Client: The target is invertebrate-type lysozyme 6-like isoform X1 from Macrosteles quadrilineatus: MKRILVLVCLIYFSKAVYTKEHSQLVSEECLDCLCQLLTKCDLYRGCQNGDCGPFGVTMPFWEDAVGIQDQDGAKRNDPKLISEYEKCATDLICTTKAIQNYMELYKRDCNKDGVIDCLDFAAIHTQGPTGCLNQPFPEKKKNFMENCLEENMSGIYSVKMRELAELETVQQLQGDMSQCQYP

The starting design is a 65-residue minibinder: MAFDPSRRADAEDFFAFLAERRPDVAGLTEADVEEVLRERRPGYTDKAYRRYARFLLRRLRRLLA

Backbone model:
């Protein structure tokens, strides 16, 4: 009886988490390929050479993503803000949300083919939202992204995100299991 | 949400529709895929349809291999 209830709870919450992820602007499939392009999806990447984490997020990128106004970069000398940026950009869940916010803010048809999709998000990330309109996306990077998306394999990013989502679900169910077992 | 052939769910929906319309999926050309895509997902530019049809056919061929 308890095993069946736990299994039902796990299945229900897993379906809710999976459905929620599918609705995001930048797809899981896109993020798998994007992190491979940027850092070979090094999930343990820290801060180096002006960016942080598996998606190579810069502080200006992060400021825009969280809605921080920064007058001529003055806030980039604030140790508290720098620490918040570094913590978020190196955390897979936080940096994913930052990317989604940034792309919602700056989404545009960079290659002028009439759609806004992963090739545009890759161009926006690497060239900036103005740069992606003024400069063609480098052919090697475009080919990498197209081939990666065509393979459509679960990558390091999506595997880790599902692992983190399942861990969060289990922790919630362990708390809810106390209530479920409540006489 | 707009159609995105790189999303697994969107590609699978299209492939189910395609197989219903063209049961000999192994013999399809880019033009065949584009024709069906225009029926299933109207309202895109010619450039978008050509890019998406090529992408979807390449995806389909990987799945059939």
């Amino acid at each position: 009886m308890k095993r069946i209830l736990v299994l039902v709870c796990l299945i229900y919450f897993s379906k809710a988490v999976y459905t929620k992820e599918h609705s995001q602007l930048v797809s899981e499939e896109c993020l798998d390929c994007l992190c491979q392009l940027l850092t070979k999806c090094d999930l343990y990447r820290g801060c180096q050479n002006g960016d942080c984490g598996p998606f190579g997020v810069t502080m200006p990128f992060w400021e825009d993503a969280v809605g921080i106004q920064d007058q001529d970069g003055a806030k980039r000398n604030d140790p508290k803000l720098i620490s918040e940026y570094e913590k978020c950009a190196t955390d897979l869940i936080c940096t994913t949300k930052a990317i989604q916010n940034y792309m919602e803010l700056y989404k545009r048809d960079c290659n002028k083919d009439g759609v806004i999709d992963c090739l545009d998000f890759a161009a926006i990330h690497t060239q900036g939202p103005t740069g992606c309109l003024n400069q063609p996306f480098p052919e090697k990077k475009k080919n990498f992204m197209e081939n990666c998306l065509e393979e459509n394999m679960s990558g390091i990013y999506s595997v880790k995100m599902r692992e983190l989502a399942e861990l969060e679900t289990v922790q919630q169910l362990q708390g809810d299991m106390s209530q479920c077992q409540y006489p | 949400m707009a159609f995105d052939p790189s999303r697994r769910a969107d590609a699978e929906d299209f492939f189910a529709f395609l197989a219903e319309r063209r049961p000999d999926v192994a013999g399809l050309t880019e033009a065949d895929v584009e024709e069906v895509l225009r029926e299933r997902r109207p309202g895109y530019t010619d450039k978008a349809y050509r890019r998406y049809a090529r992408f979807l056919l390449r995806r389909l061929r990987r799945l059939l291999a």

What is the site like?

Consultant: It spans helices and loops around target residues 21–29, 111–119 and 146–154, mixing many acidic side chains with a few hydrophobic ones. All structures and binding changes here are computed, not measured. Each round edits the template, the best binder so far.

Client: Binder S6 rests against target L149, and binder R59 against target E150 and N152. Could S6->T + R59->L boost binding?

Consultant: No, predicted binding falls. T6 still meets L149, but L59 keeps only N152. Removing a positive charge beside E150 may be the cost, though neither edit is isolated.

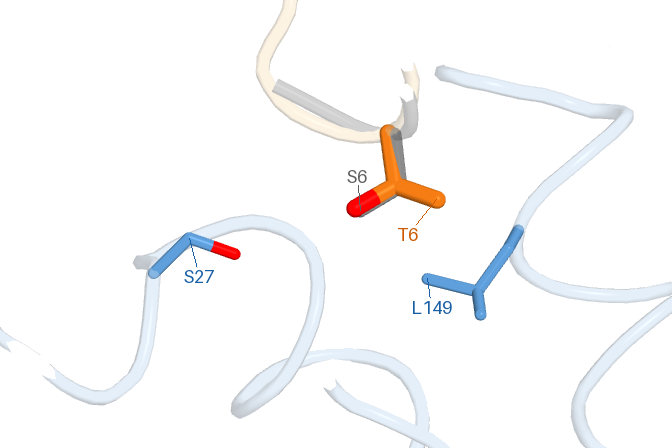
S6->T beside target S27 and L149, with the old side chain gray, the new one orange and target residues blue. In every panel, a dashed line is a polar contact in that particular model; the description keeps to bonds found in a majority of the models.

Client: Binder R7 hydrogen-bonds to the target backbone at H22, Q24 and L25 and touches S27. Binder K47 bonds to target N111's backbone and touches D113. Where does R7->L + K47->Q land relative to the template?

Consultant: Far below it, with no reliable pose predicted. Leucine cannot make arginine's side-chain hydrogen bonds, which may contribute.

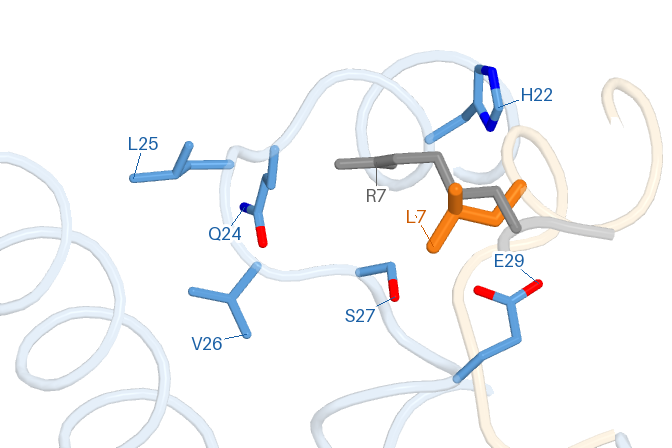
R7->L overlaid on the template pose, near target H22, Q24 and L25.

Client: Binder R8 makes a salt bridge and backbone hydrogen bond with target E29, bonds to N152 and lies near positive R162. What would you anticipate from R8->F?

Consultant: A steep predicted decline. The binder's placement becomes uncertain, probably because an aromatic ring cannot replace those charged and polar contacts.

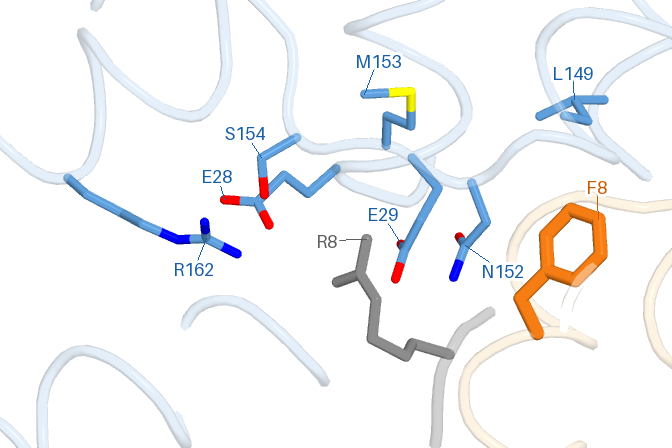
R8->F overlaid on the template pose, near target E29, N152 and R162.

Client: Binder A2, in the opening loop, has no lasting target contact. Say what A2->R does to the interaction.

Consultant: It tightens the modelled interaction and becomes the template. R2 only grazes target V115, while binder S6 gains a backbone hydrogen bond to target N152. Extra positive charge may suit this acidic site.

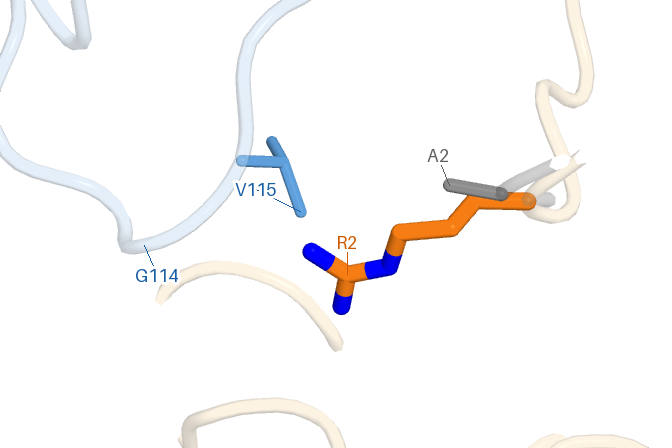
A2->R beside target G114 and V115.

Client: Binder M1 touches target S23, and binder R7 holds the nearby target backbone. Is binding preserved with M1->L + R7->N?

Consultant: No, predicted binding drops sharply. L1 finds no stable partner, N7 just brushes target E29, and binder S6 and R8 lose their bonds to target N152. Asparagine is probably too short to replace arginine.

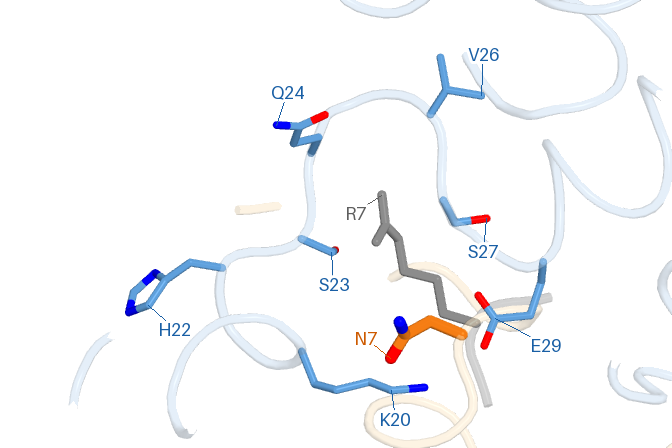
R7->N near target H22, Q24, S27 and E29.

Client: In helix 3, binder K47 meets target N111 and D113, while binder R62 salt-bridges target E150 and touches E151. Could K47->E + R62->N boost binding?

Consultant: No, a large loss is predicted. E47 keeps only D113, N62 scarcely reaches either glutamate, and binder S6 and R8 lose polar contacts. Both edits make the binder more negative, which plausibly suits these acidic patches poorly.

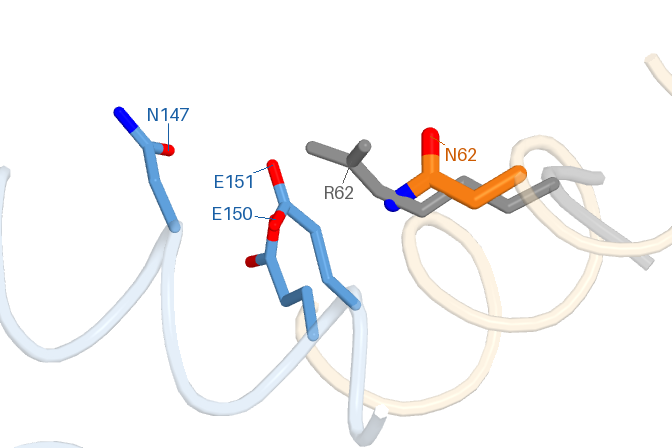
R62->N beside target N147, E150 and E151.

Client: Binder A9, in helix 1, has no steady partner. Binder R59 touches target E150 and hydrogen-bonds to N152. Where does A9->E + R59->K land?

Consultant: Above the template in predicted binding, so both edits carry forward. E9 grazes target H22. K59 bonds to the target backbone at L149 and E151, and to N152. Binder R62 gains a salt bridge to target E151, and binder L63 meets N152, although binder S6 and R8 lose their N152 bonds. Lysine may fit this stretch of backbone better, but E9 could contribute.

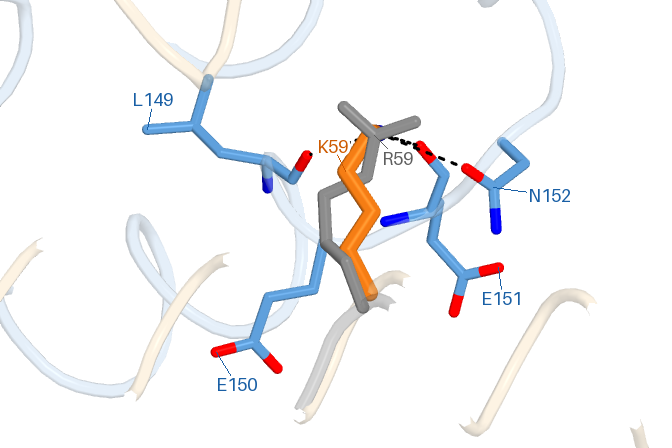
R59->K beside target L149, E150, E151 and N152.

Client: Binder R8 now bonds through its backbone to target E29, while binder D10 has no regular contact. What would you anticipate from R8->P + D10->E?

Consultant: A large predicted decline. P8 rests on E29 without the bond, E10 stays unengaged, and binder K59 loses several contacts. Proline's lack of a backbone NH is a likely cause.

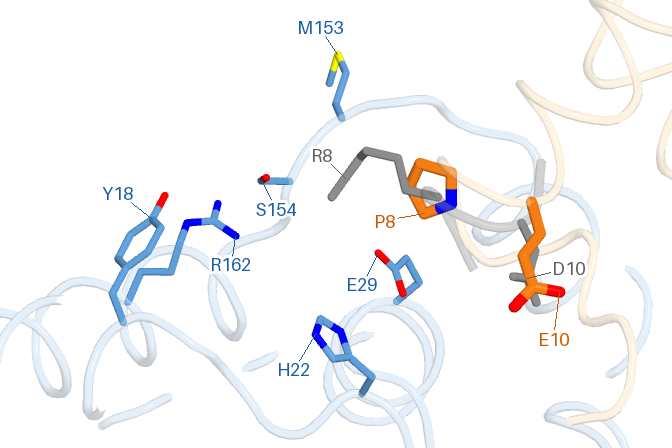
R8->P + D10->E near target H22, E29 and R162.

Client: Binder S6 touches target L149, and binder K47 meets target N111 and D113. Say what S6->K + K47->R does.

Consultant: It greatly loosens the modelled interaction, leaving no dependable pose. Positive charge apparently does not help everywhere. Bulk might matter, but the cause is unresolved.

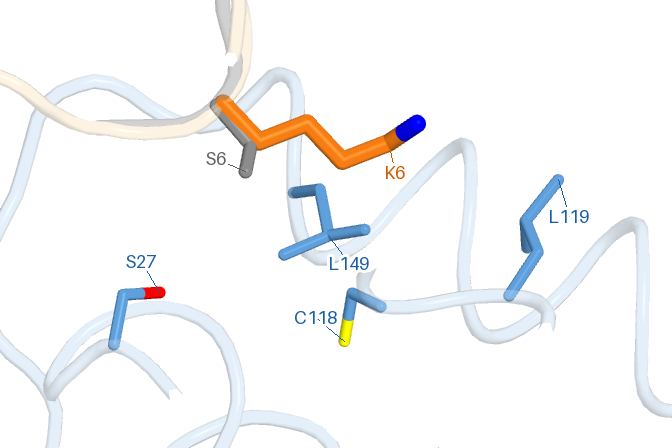
S6->K overlaid on the template pose, near target S27, L119 and L149.

Client: Binder R7 and K59 bond to separate stretches of target backbone. Is binding preserved with R7->W + K59->A?

Consultant: No, it is predicted to be much weaker, with no settled placement. Disrupting both sets of bonds could explain that.

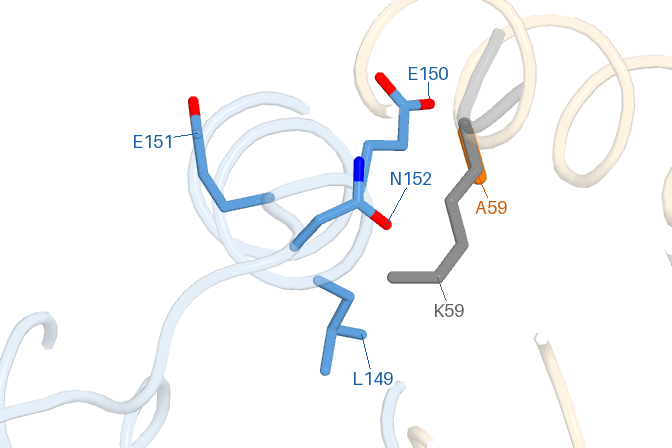
K59->A overlaid on the template pose, near target L149 through N152.

Client: Binder E9 grazes target H22, and binder K47 bonds to target N111. Could E9->D + K47->H boost binding?

Consultant: No, binding is expected to fall. D9 gains a hydrogen bond to H22, but H47 keeps only target D113, and binder R51 leaves target L119. Losing lysine's reach and charge may outweigh the gain.

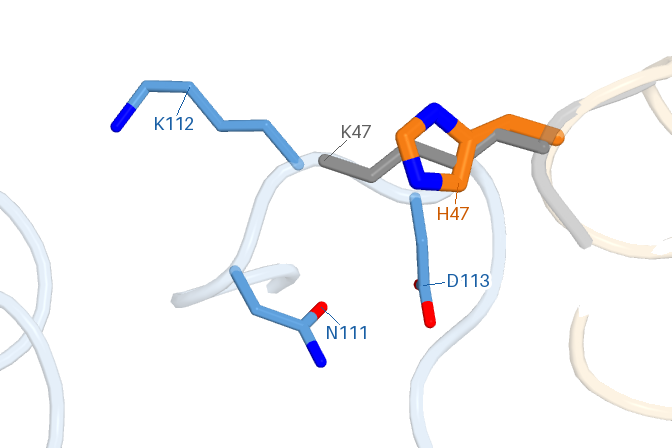
K47->H beside target N111, K112 and D113.

Client: Binder K59 bonds to target L149, E151 and N152, and binder L63 leans on N152. Where does K59->L + L63->V land?

Consultant: Far below the template, with no trustworthy pose predicted. Leucine's side chain cannot donate hydrogen bonds, which may also explain the earlier loss with L59.

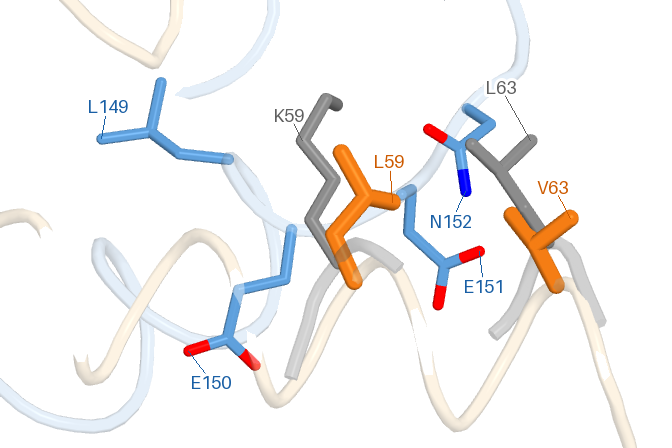
K59->L + L63->V overlaid on the template pose, near target L149 through N152.

Client: Given those same lysine contacts, what would you anticipate from K59->A alone?

Consultant: A severe predicted decline, again without a clear pose. This isolates the side chain at 59, whose charge and hydrogen bonds probably anchor helix 3.

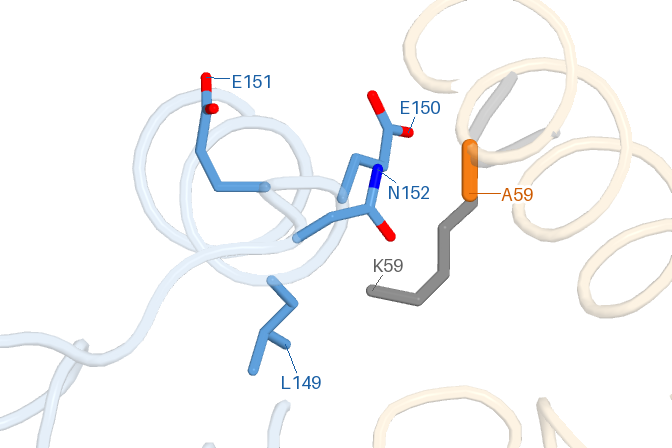
K59->A alone, overlaid on the template pose near target L149 through N152.

Client: Binder R7 holds the backbone around target Q24, and binder K59 around target E151. Say what R7->D + K59->Q does.

Consultant: It loosens the computed interaction drastically, and placement is uncertain. Polarity alone seems insufficient, since aspartate reverses one charge and glutamine removes the other.

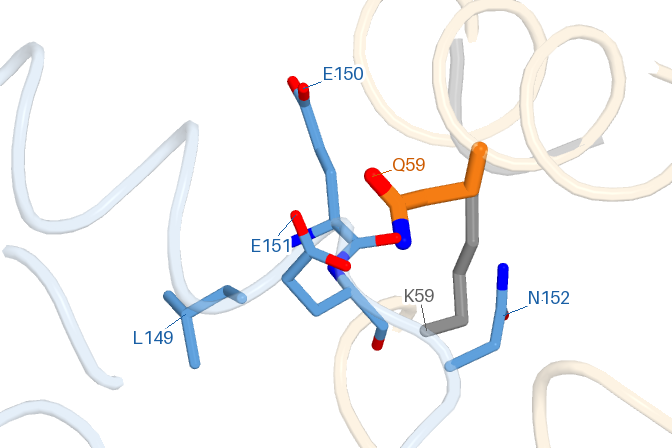
K59->Q overlaid on the template pose, near target L149 through N152.

Client: Binder R51 salt-bridges target D113 and D117 and touches L119, while binder K59 bonds around target N152. Is binding preserved with R51->L + K59->A?

Consultant: No, predicted binding falls steeply, with no reliable pose. K59->A does that alone, so this reveals little about R51.

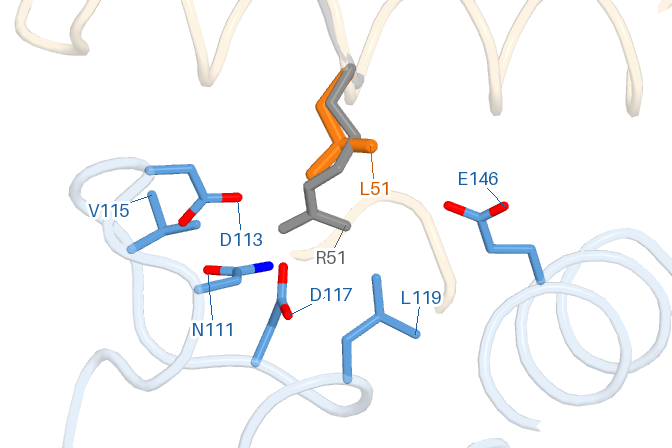
R51->L overlaid on the template pose, near target D113, D117 and L119.

Client: In helix 3, binder A48 skims target D113 and V115, and binder F55 lies against target L149 and E150. Could A48->L + F55->H boost binding?

Consultant: No, a large drop is predicted. H55 keeps both neighbors, and L48 and binder R2 settle against V115. However, binder Y44 loses V115, and binder T45 and K47 lose D113. The larger leucine may displace that target loop, or histidine may suit L149 poorly.

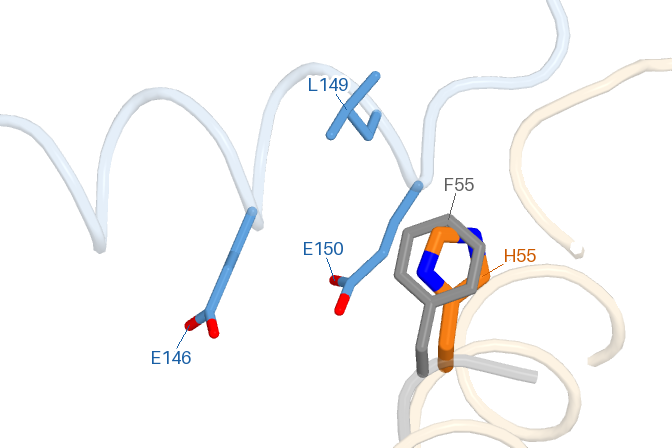
F55->H beside target E146, L149 and E150.

Client: Binder Y44, in a loop, touches target V115, and binder F55 covers target L149 and E150. Where does Y44->F + F55->M land?

Consultant: Above the template in the prediction, and it takes over. F44 keeps V115, and M55 keeps only L149. Binder R2 gains a bond to target G114's backbone, while binder K59 loses its packing against target N152. Both new side chains plausibly suit their hydrophobic partners, but the contacts do not clearly explain the gain.

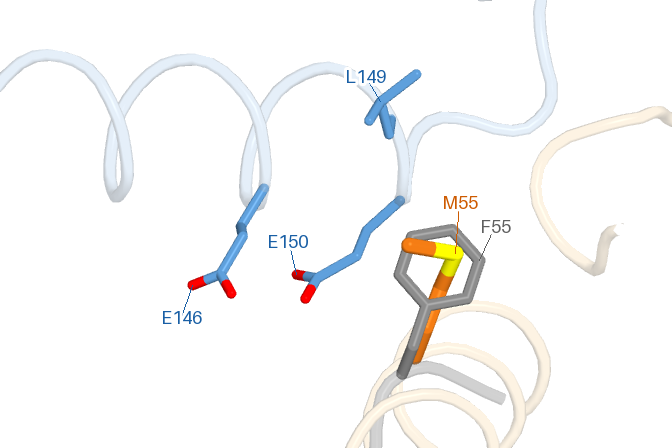
F55->M beside target E146, L149 and E150.

Client: Binder R51 pairs with target D113 and D117 and touches L119. What would you anticipate from R51->K?

Consultant: Essentially no predicted change, so the template keeps R51. K51 retains both salt bridges without touching L119, suggesting that charge matters most here.

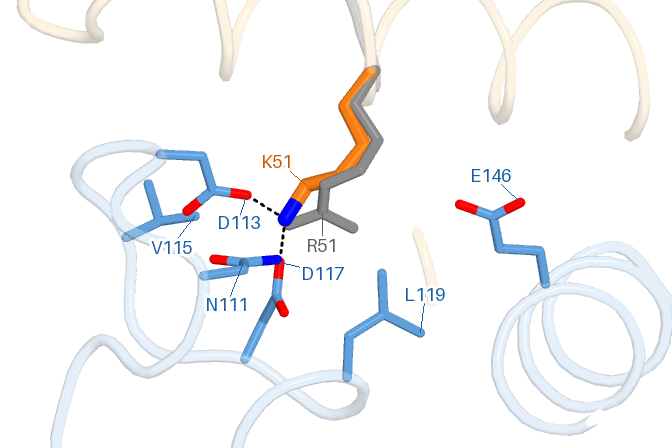
R51->K beside target D113, D117 and L119.

Client: Which design is best overall?

Consultant: The one carrying A2->R + A9->E + Y44->F + F55->M + R59->K. Its interface is confidently modelled, and its predicted binding is far better than the starting design's: MRFDPSRREDAEDFFAFLAERRPDVAGLTEADVEEVLRERRPGFTDKAYRRYARMLLRKLRRLLA

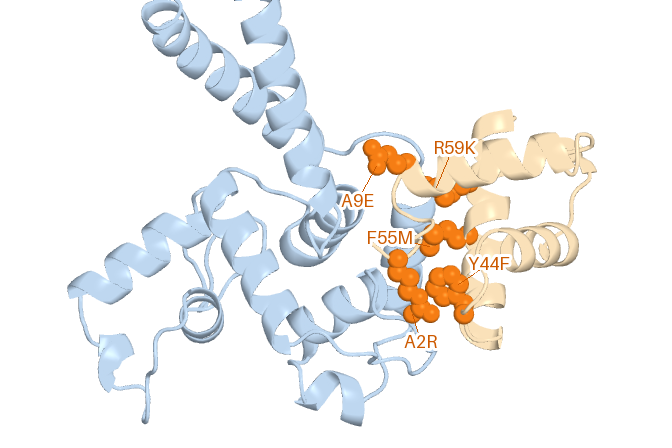
The final complex, with the target pale blue, the binder pale orange and side chains changed from the start as orange spheres.

Client: What does this target want from a binder?

Consultant: The predictions favor long, positive side chains facing its acids and accessible backbone. The clearest cases are binder K59, beside target E150 through N152, and binder R8, which ends up salt-bridging target E28 and bonding to E29. Binder R7, at target Q24 and L25, looks important too, as do binder K47 at target D113 and binder R62 at target E150 and E151, though their evidence comes from paired edits. Binder position 51 accepts arginine or lysine against target D113 and D117, and arginine helps at binder position 2.

They also favor hydrophobic cover, with binder F44 on target V115 and binder M55 on target L149, supported only as a pair. Binder T45, Y52 and R58 add contacts whose importance is untested. The changes to avoid are alanine or leucine at 59, phenylalanine or proline at 8 and, less certainly, replacing R7, K47 or R62 or adding bulk at 6 or 48.